The target was a DsrE family protein from Thioalkalivibrio.

Target sequence: MMYRIATVLTLLLLASAAPKADEAAVNALLARDTPPPGVVFELVENDHEALQTLLPRIRAYISALRARHPDMGMAVVSHGNEQFSLTRAQRDARAELHAAVEGLVRDADVEVAVCATYAGWRDVSPEDFPDYVQVAESAPARINDFRALGYEVIRLRPPGADTGIPDDDW

Starting binder sequence: MRRRRGGRGGRRDRRLERLFRRYDRWYKRQIREEYRLLLRALRSGNADPDLVEFLLFILLAYIMAYRELRRRYRRSRRRRRRRR

Folding the sequences together gives this model.
Amino acid sequence: MMYRIATVLTLLLLASAAPKADEAAVNALLARDTPPPGVVFELVENDHEALQTLLPRIRAYISALRARHPDMGMAVVSHGNEQFSLTRAQRDARAELHAAVEGLVRDADVEVAVCATYAGWRDVSPEDFPDYVQVAESAPARINDFRALGYEVIRLRPPGADTGIPDDDW
Amino acid sequence: MRRRRGGRGGRRDRRLERLFRRYDRWYKRQIREEYRLLLRALRSGNADPDLVEFLLFILLAYIMAYRELRRRYRRSRRRRRRRR
């Protein structure tokens, strides 16, 4: 009876929904003795609220990774519609989001970057972002810079992040 | 002057090739996924035009990033050949 607790837990884990790709990737990093030099969390979502929704998860991942691997570099690259939650115009309406992002940048040594190219597509200038947000000319190119440094890139998606597109079988 | 056994340049080339292939597969996966989402939106027949525009932009962004990654890889190989 009692010798089967580990077996039952294993079967319960296997019967559960598979962890999201980002959670599996972070767990793999936590399990390693030799981590990459850093990690980039990528957000690219249609939902303007996605960064605010993901922020608790981002903070939990950074905290866990740094507890296990204190010298890992950390970056967040936001280049979907959610990046516009970080404009100065949104600071009062999203005060908690902006305070948390400023804290990540100034106090936790996390780069938070947005995309000037996509911002320009939407008629938003680099100067429309506050000074704690890095405005990269191209977020995809910034991600490639991190990859060249050996960083792992982990795309984060909100829970149930289907884009509202009907699910059709192909 | 004593020559070392070959393999040092070959091992470094294989490591660079493995790193490129890992990121190459990653970008191809992102492109395929965004392409599938765009197709699903278009096939639904009633997707919001703003959603379609967003999906198209993101697909293009990953394609451009993939092209830039390949360009960096090709440039790196050319520099190593010249240093021989």

All structures and binding outcomes here were computed with a model, not measured.

Candidate 1 combined L51E and E53L in the binder's second helix, and its predicted hold on the target was essentially unchanged. Glu51 lay against the target's Asn46, as leucine had. Leu53 gave up the glutamate's hydrogen bond to target Trp121, but the binder shifted, bringing its Leu60 onto that ring and pairing its Asp50 with target Arg122, perhaps in compensation. The starting design remained the parent.

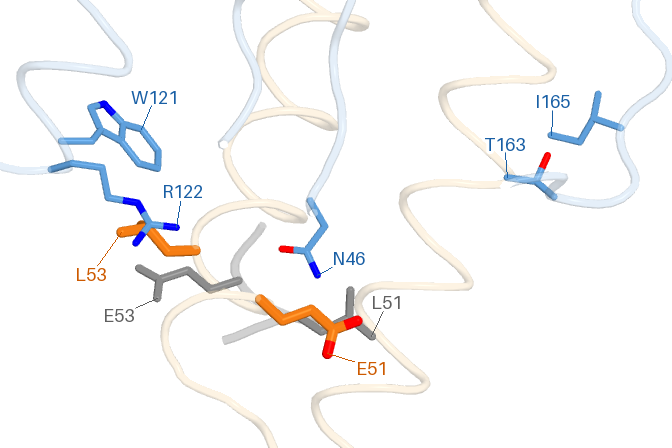
L51E and E53L near target Asn46, Trp121 and Arg122, with old side chains gray, new ones orange and target residues blue. Dashes in these pictures mark polar contacts in a single prediction; the text goes by what most predictions agree on, which may be fewer bonds.

Candidate 2, with F57M and Y62R, was predicted to bind worse than the parent and was dropped. Phe57 had rested on the target's Tyr118 and Trp121, while Tyr62 had hydrogen-bonded to target Glu42. The variant could not be placed reliably, and the loss of either aromatic ring might have been responsible.

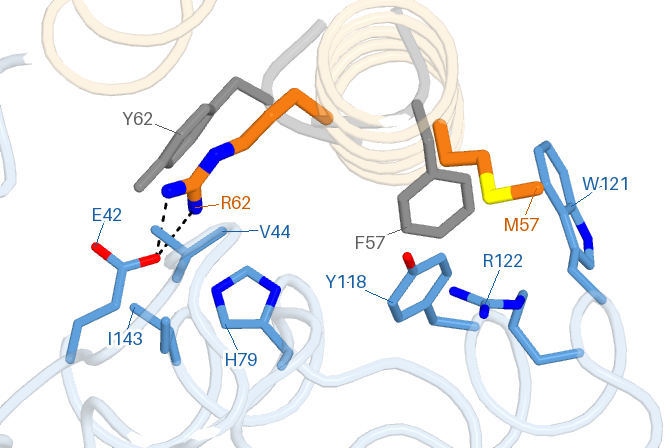
F57M and Y62R near target Glu42, Tyr118 and Trp121.

In candidate 3, E53Q and Y62L lowered the binder's predicted affinity, leaving no dependable binding geometry. Leucine lacks the hydroxyl that Tyr62 had offered to target Glu42. Since candidate 1 had tolerated losing Glu53, suspicion fell on Y62L, though it was not tested alone.

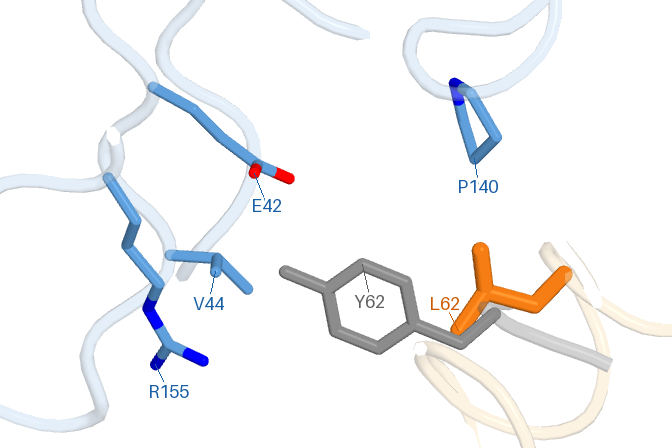
Y62L near target Glu42, Val44 and Pro140.

Candidate 4 carried only A41L, in the first helix, and its modelled hold was weaker. Ala41 had sat against Ile165 in a target loop. Leucine may have been too bulky there, but the variant's placement was too uncertain to confirm crowding.

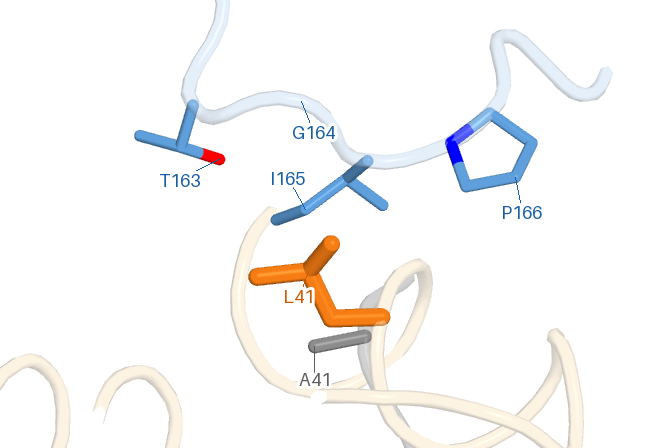
A41L, overlaid on the parent's pose, near target Ile165 and Pro166.

Candidate 5 paired Y27F with L69I and was predicted to bind far better than the parent. Tyr27 had hydrogen-bonded to the target's Asn144 and touched its Arg147. Without the hydroxyl, Phe27 nestled against Pro140 and Asn144, a plausible fit between a nonpolar ring and proline. Ile69 also leaned on Asn144, which leucine had only grazed.

The binder shifted too, setting its Trp26 against target Ile143 and its Tyr23 against Asn144 and Ala148, while its Arg22 lost a salt bridge to target Glu152. Closer packing along this target helix may explain the gain, though neither edit could be credited alone. This became the parent.

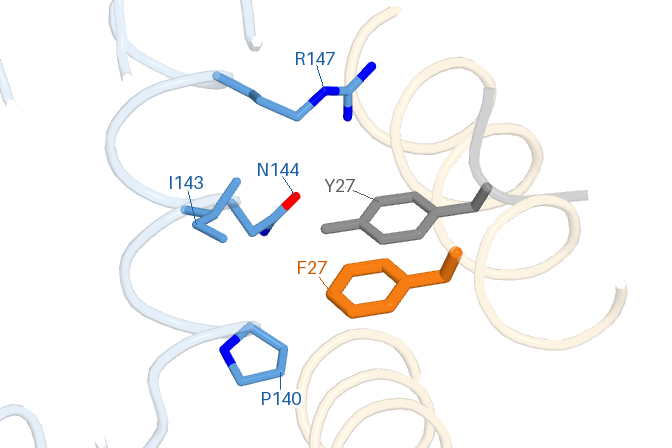
Y27F near target Pro140, Ile143, Asn144 and Arg147.

In candidate 6, E34D and L60E made the binder much less potent in the prediction, with no trustworthy pose. Glu34 had formed a salt bridge with target Arg155, and Leu60 had covered target Trp121. The shorter aspartate may have fallen short of its partner, or the new glutamate may have put charge against a ring better served by leucine.

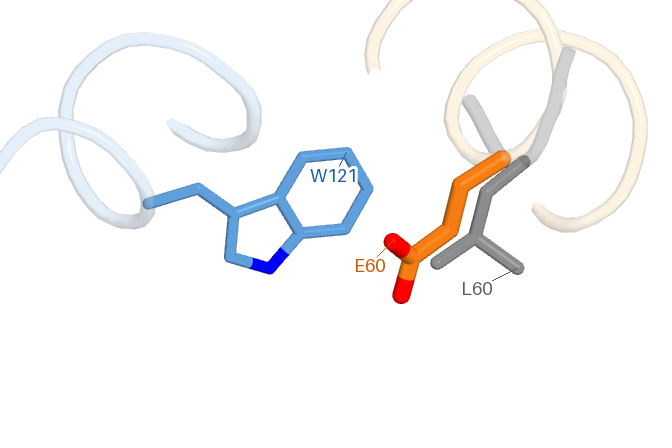
L60E, overlaid on the parent's pose, beside target Trp121.

With E53K and F57M, candidate 7 had a far weaker predicted hold, and its position on the target was unresolved. In this parent, Glu53 formed a salt bridge with target Arg122, which lysine would be expected to repel. Methionine again replaced the ring of Phe57, which had contacted the target's Tyr118, Trp121 and Arg122. Either edit could have hurt.

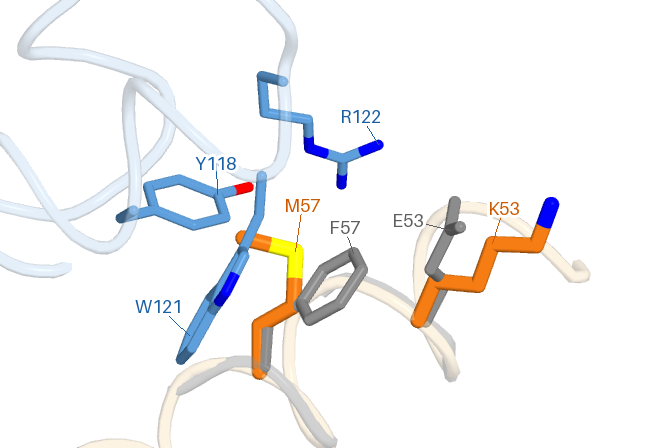
E53K and F57M, overlaid on the parent's pose, near target Tyr118, Trp121 and Arg122.

Candidate 8, carrying R36K and Y62A, was expected to bind far worse than the parent and gave no convincing complex. Arg36 had only brushed the target's Pro166 and Asp167, and lysine kept its charge. Tyr62 had bonded to target Glu42 and lain against His79 and Pro140, so cutting it back to alanine seemed the likelier cause.

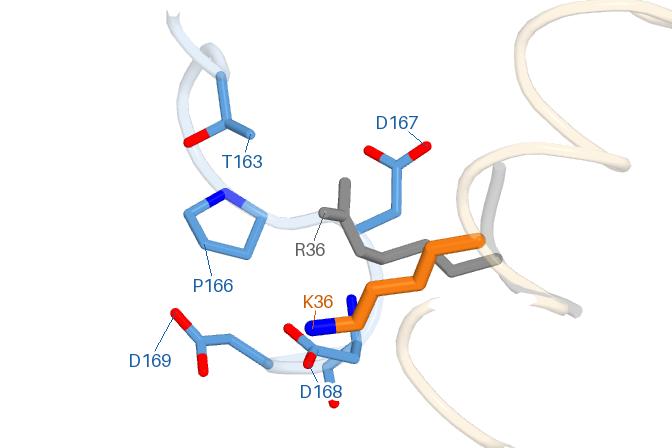
R36K, overlaid on the parent's pose, near target Pro166 and Asp167.

Candidate 9's single edit, R22S in the first helix, raised the binder's predicted affinity. Arg22 had held a positive charge close to the target's Arg147, which the small, neutral serine only skimmed. Relief of that repulsion likely outweighed the loss of packing between binder Tyr23 and Arg147, and between binder Ile69 and target Asn144. This became the parent.

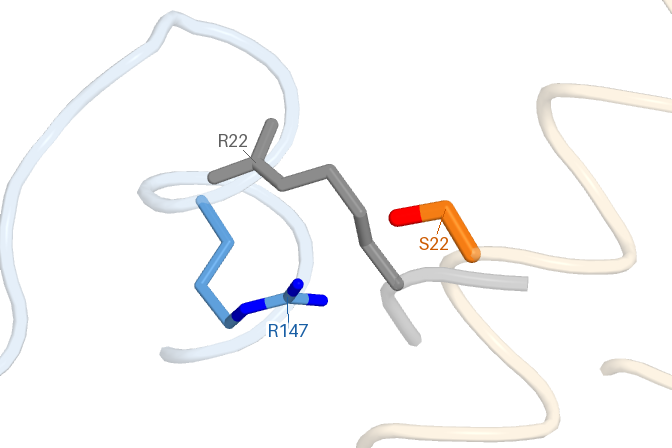
R22S beside target Arg147.

In candidate 10, Y23G and D50E strengthened the modelled hold. Tyr23 had rested on the target's Asn144 and Ala148, whereas glycine scarcely reached Asn144 and Arg147. Glu50, like the aspartate before it, hardly met target Asn46, and binder Phe54 lost contact with target Tyr118. The contacts did not explain the gain, but both edits were carried forward in the new parent.

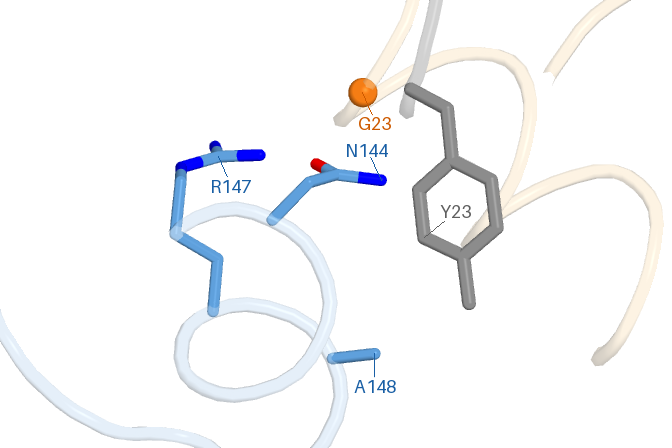
Y23G near target Asn144, Arg147 and Ala148.

Candidate 11, with A61E in the second helix, was predicted to bind about as well as the parent. Ala61 had touched target Trp121. Glutamate kept that contact, reached the target's Cys115 and Pro140, and hydrogen-bonded to its His79. The cost of partly burying a charge may have cancelled those additions, and the parent stayed.

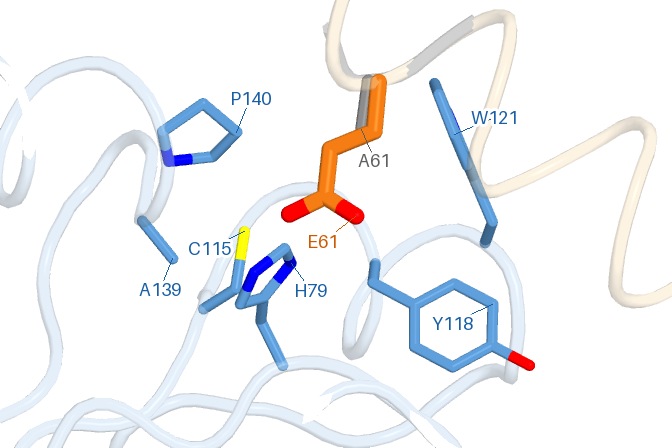
A61E near target His79, Cys115, Trp121 and Pro140.

In candidate 12, L37K left the binder's predicted potency about where it was. Leu37 had made only glancing contact with target Ile165. Lysine came near the target's Arg155 and Arg157 without an evident penalty, perhaps because its flexible side chain could stay in water. The edit was not kept.

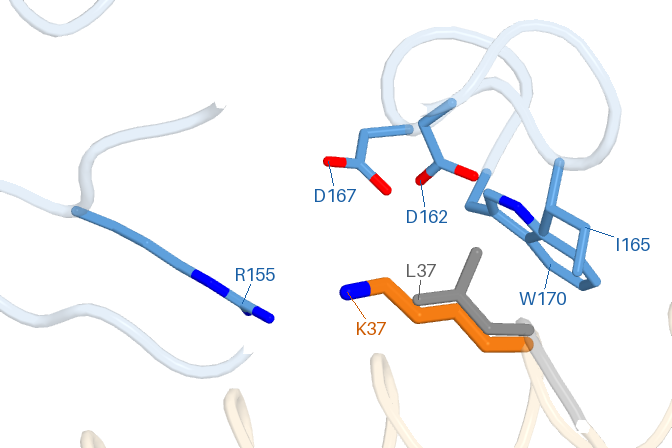
L37K near target Arg155 and Ile165.

Candidate 13 combined E34W and I58T, and its computed hold was effectively unchanged. Trp34 traded the salt bridge with target Arg155 for packing against that arginine and Val44. The smaller, polar Thr58 largely withdrew from the target's Val44 and Tyr118, where isoleucine had fitted. Gains and losses may have balanced, and the parent stayed.

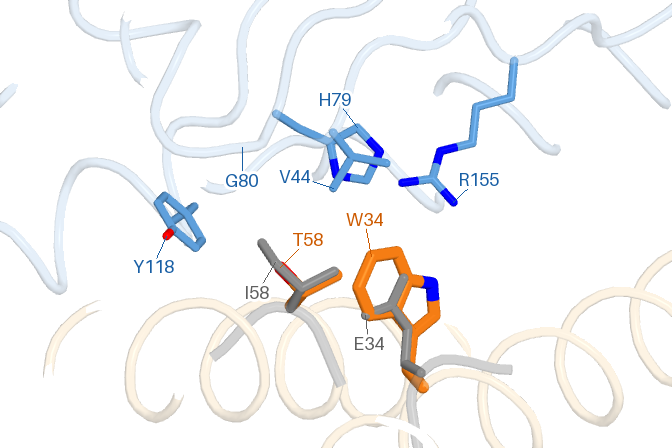
E34W and I58T near target Val44, Tyr118 and Arg155.

Candidate 14, with L19Y in the first helix, was predicted to bind worse than the parent. Both side chains lay against target Ala148, so the contacts offered no clear explanation. The compact, nonpolar leucine may simply have suited that small methyl group better, and it was retained.

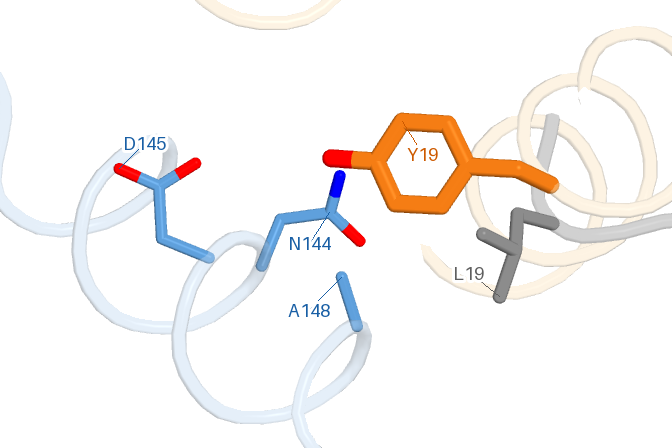
L19Y near target Asn144, Asp145 and Ala148.

In candidate 15, E50Q and L60W made the binder neither more nor less potent in the prediction. Position 50 stayed at the fringe of target Asn46, and Trp60 took over leucine's contact with target Trp121, suggesting room for a larger hydrophobic group. A new salt bridge between binder Arg36 and target Asp167 brought no net gain, and neither edit was kept.

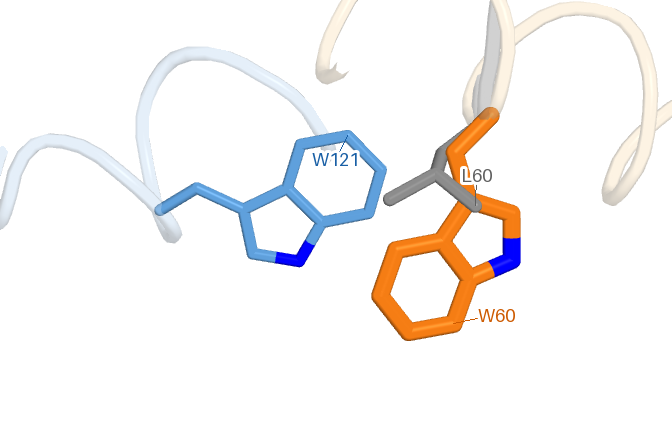
L60W beside target Trp121.

With E34W and L51E, candidate 16 had much the same predicted hold as the parent, which stayed. Trp34 again settled against the target's Val44 and Arg155, while Glu51 loosened leucine's contact with target Asn46. As in candidate 13, binder Trp26 gained contact with target Asn144 and binder Phe54 lost Asn81. The salt bridge at position 34 looked replaceable by packing.

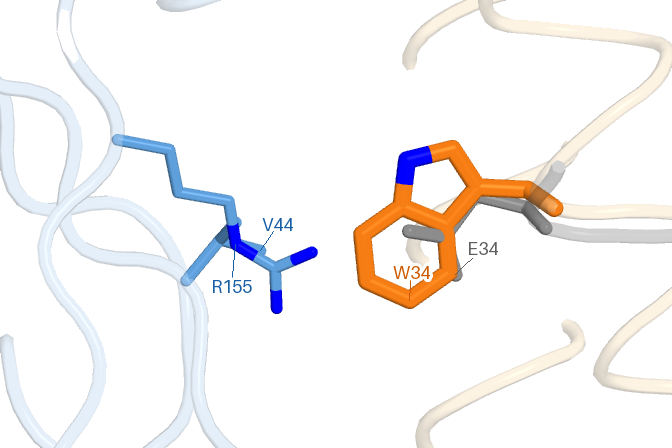
E34W near target Val44 and Arg155.

Candidate 17 paired F57L with A61E and was expected to bind about the same as the parent, so it was not adopted. Leu57 kept phenylalanine's contacts with the target's Tyr118 and Trp121 but lost Arg122, and Glu61 again hydrogen-bonded to target His79. At least alongside Glu61, position 57 did not need an aromatic ring.

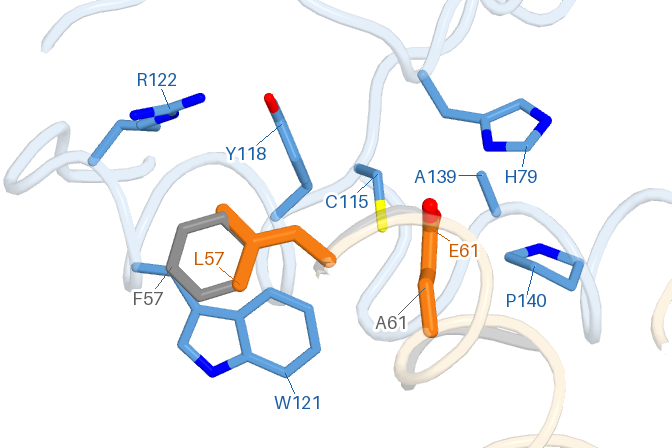
F57L and A61E near target His79, Tyr118, Trp121 and Arg122.

The best design overall was candidate 10, carrying R22S, Y23G, Y27F, D50E and L69I. It was predicted to bind far better than the starting design, with a confidently modelled interface.

Final binder sequence: MRRRRGGRGGRRDRRLERLFRSGDRWFKRQIREEYRLLLRALRSGNADPELVEFLLFILLAYIMAYREIRRRYRRSRRRRRRRR

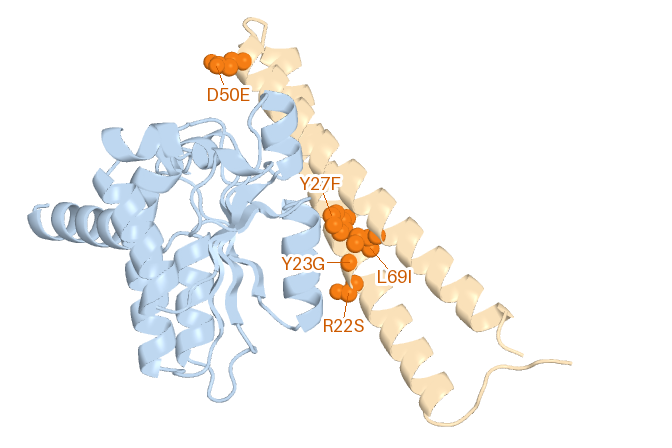
The final complex, with the target pale blue, the binder pale orange and side chains that differ from the start shown as orange spheres.

Against this target, the predictions favored nonpolar packing along the helix running from Pro140 to Ala148, supplied by the binder's Leu19, Trp26, Phe27 and Ala65. Beside target Arg147, they preferred a small, neutral residue at binder position 22, where serine formed a hydrogen bond in the final model.

On the second helix, the favored design set Phe54 and Ile58 against target Val44, and hydrophobic side chains at 57, 60 and 64 against target Trp121. Its Tyr62 bonded to target Glu42, and its Glu53 and Glu34 paired with target Arg122 and Arg155, although tryptophan also served at 34.

The clearest things to avoid, according to the predictions, were arginine at binder position 22, tyrosine at 19 and, in the starting design, leucine at 41. Replacing Tyr62 or introducing Met57, Lys53, Asp34 or Glu60 also looked risky, though each was tested only alongside another edit.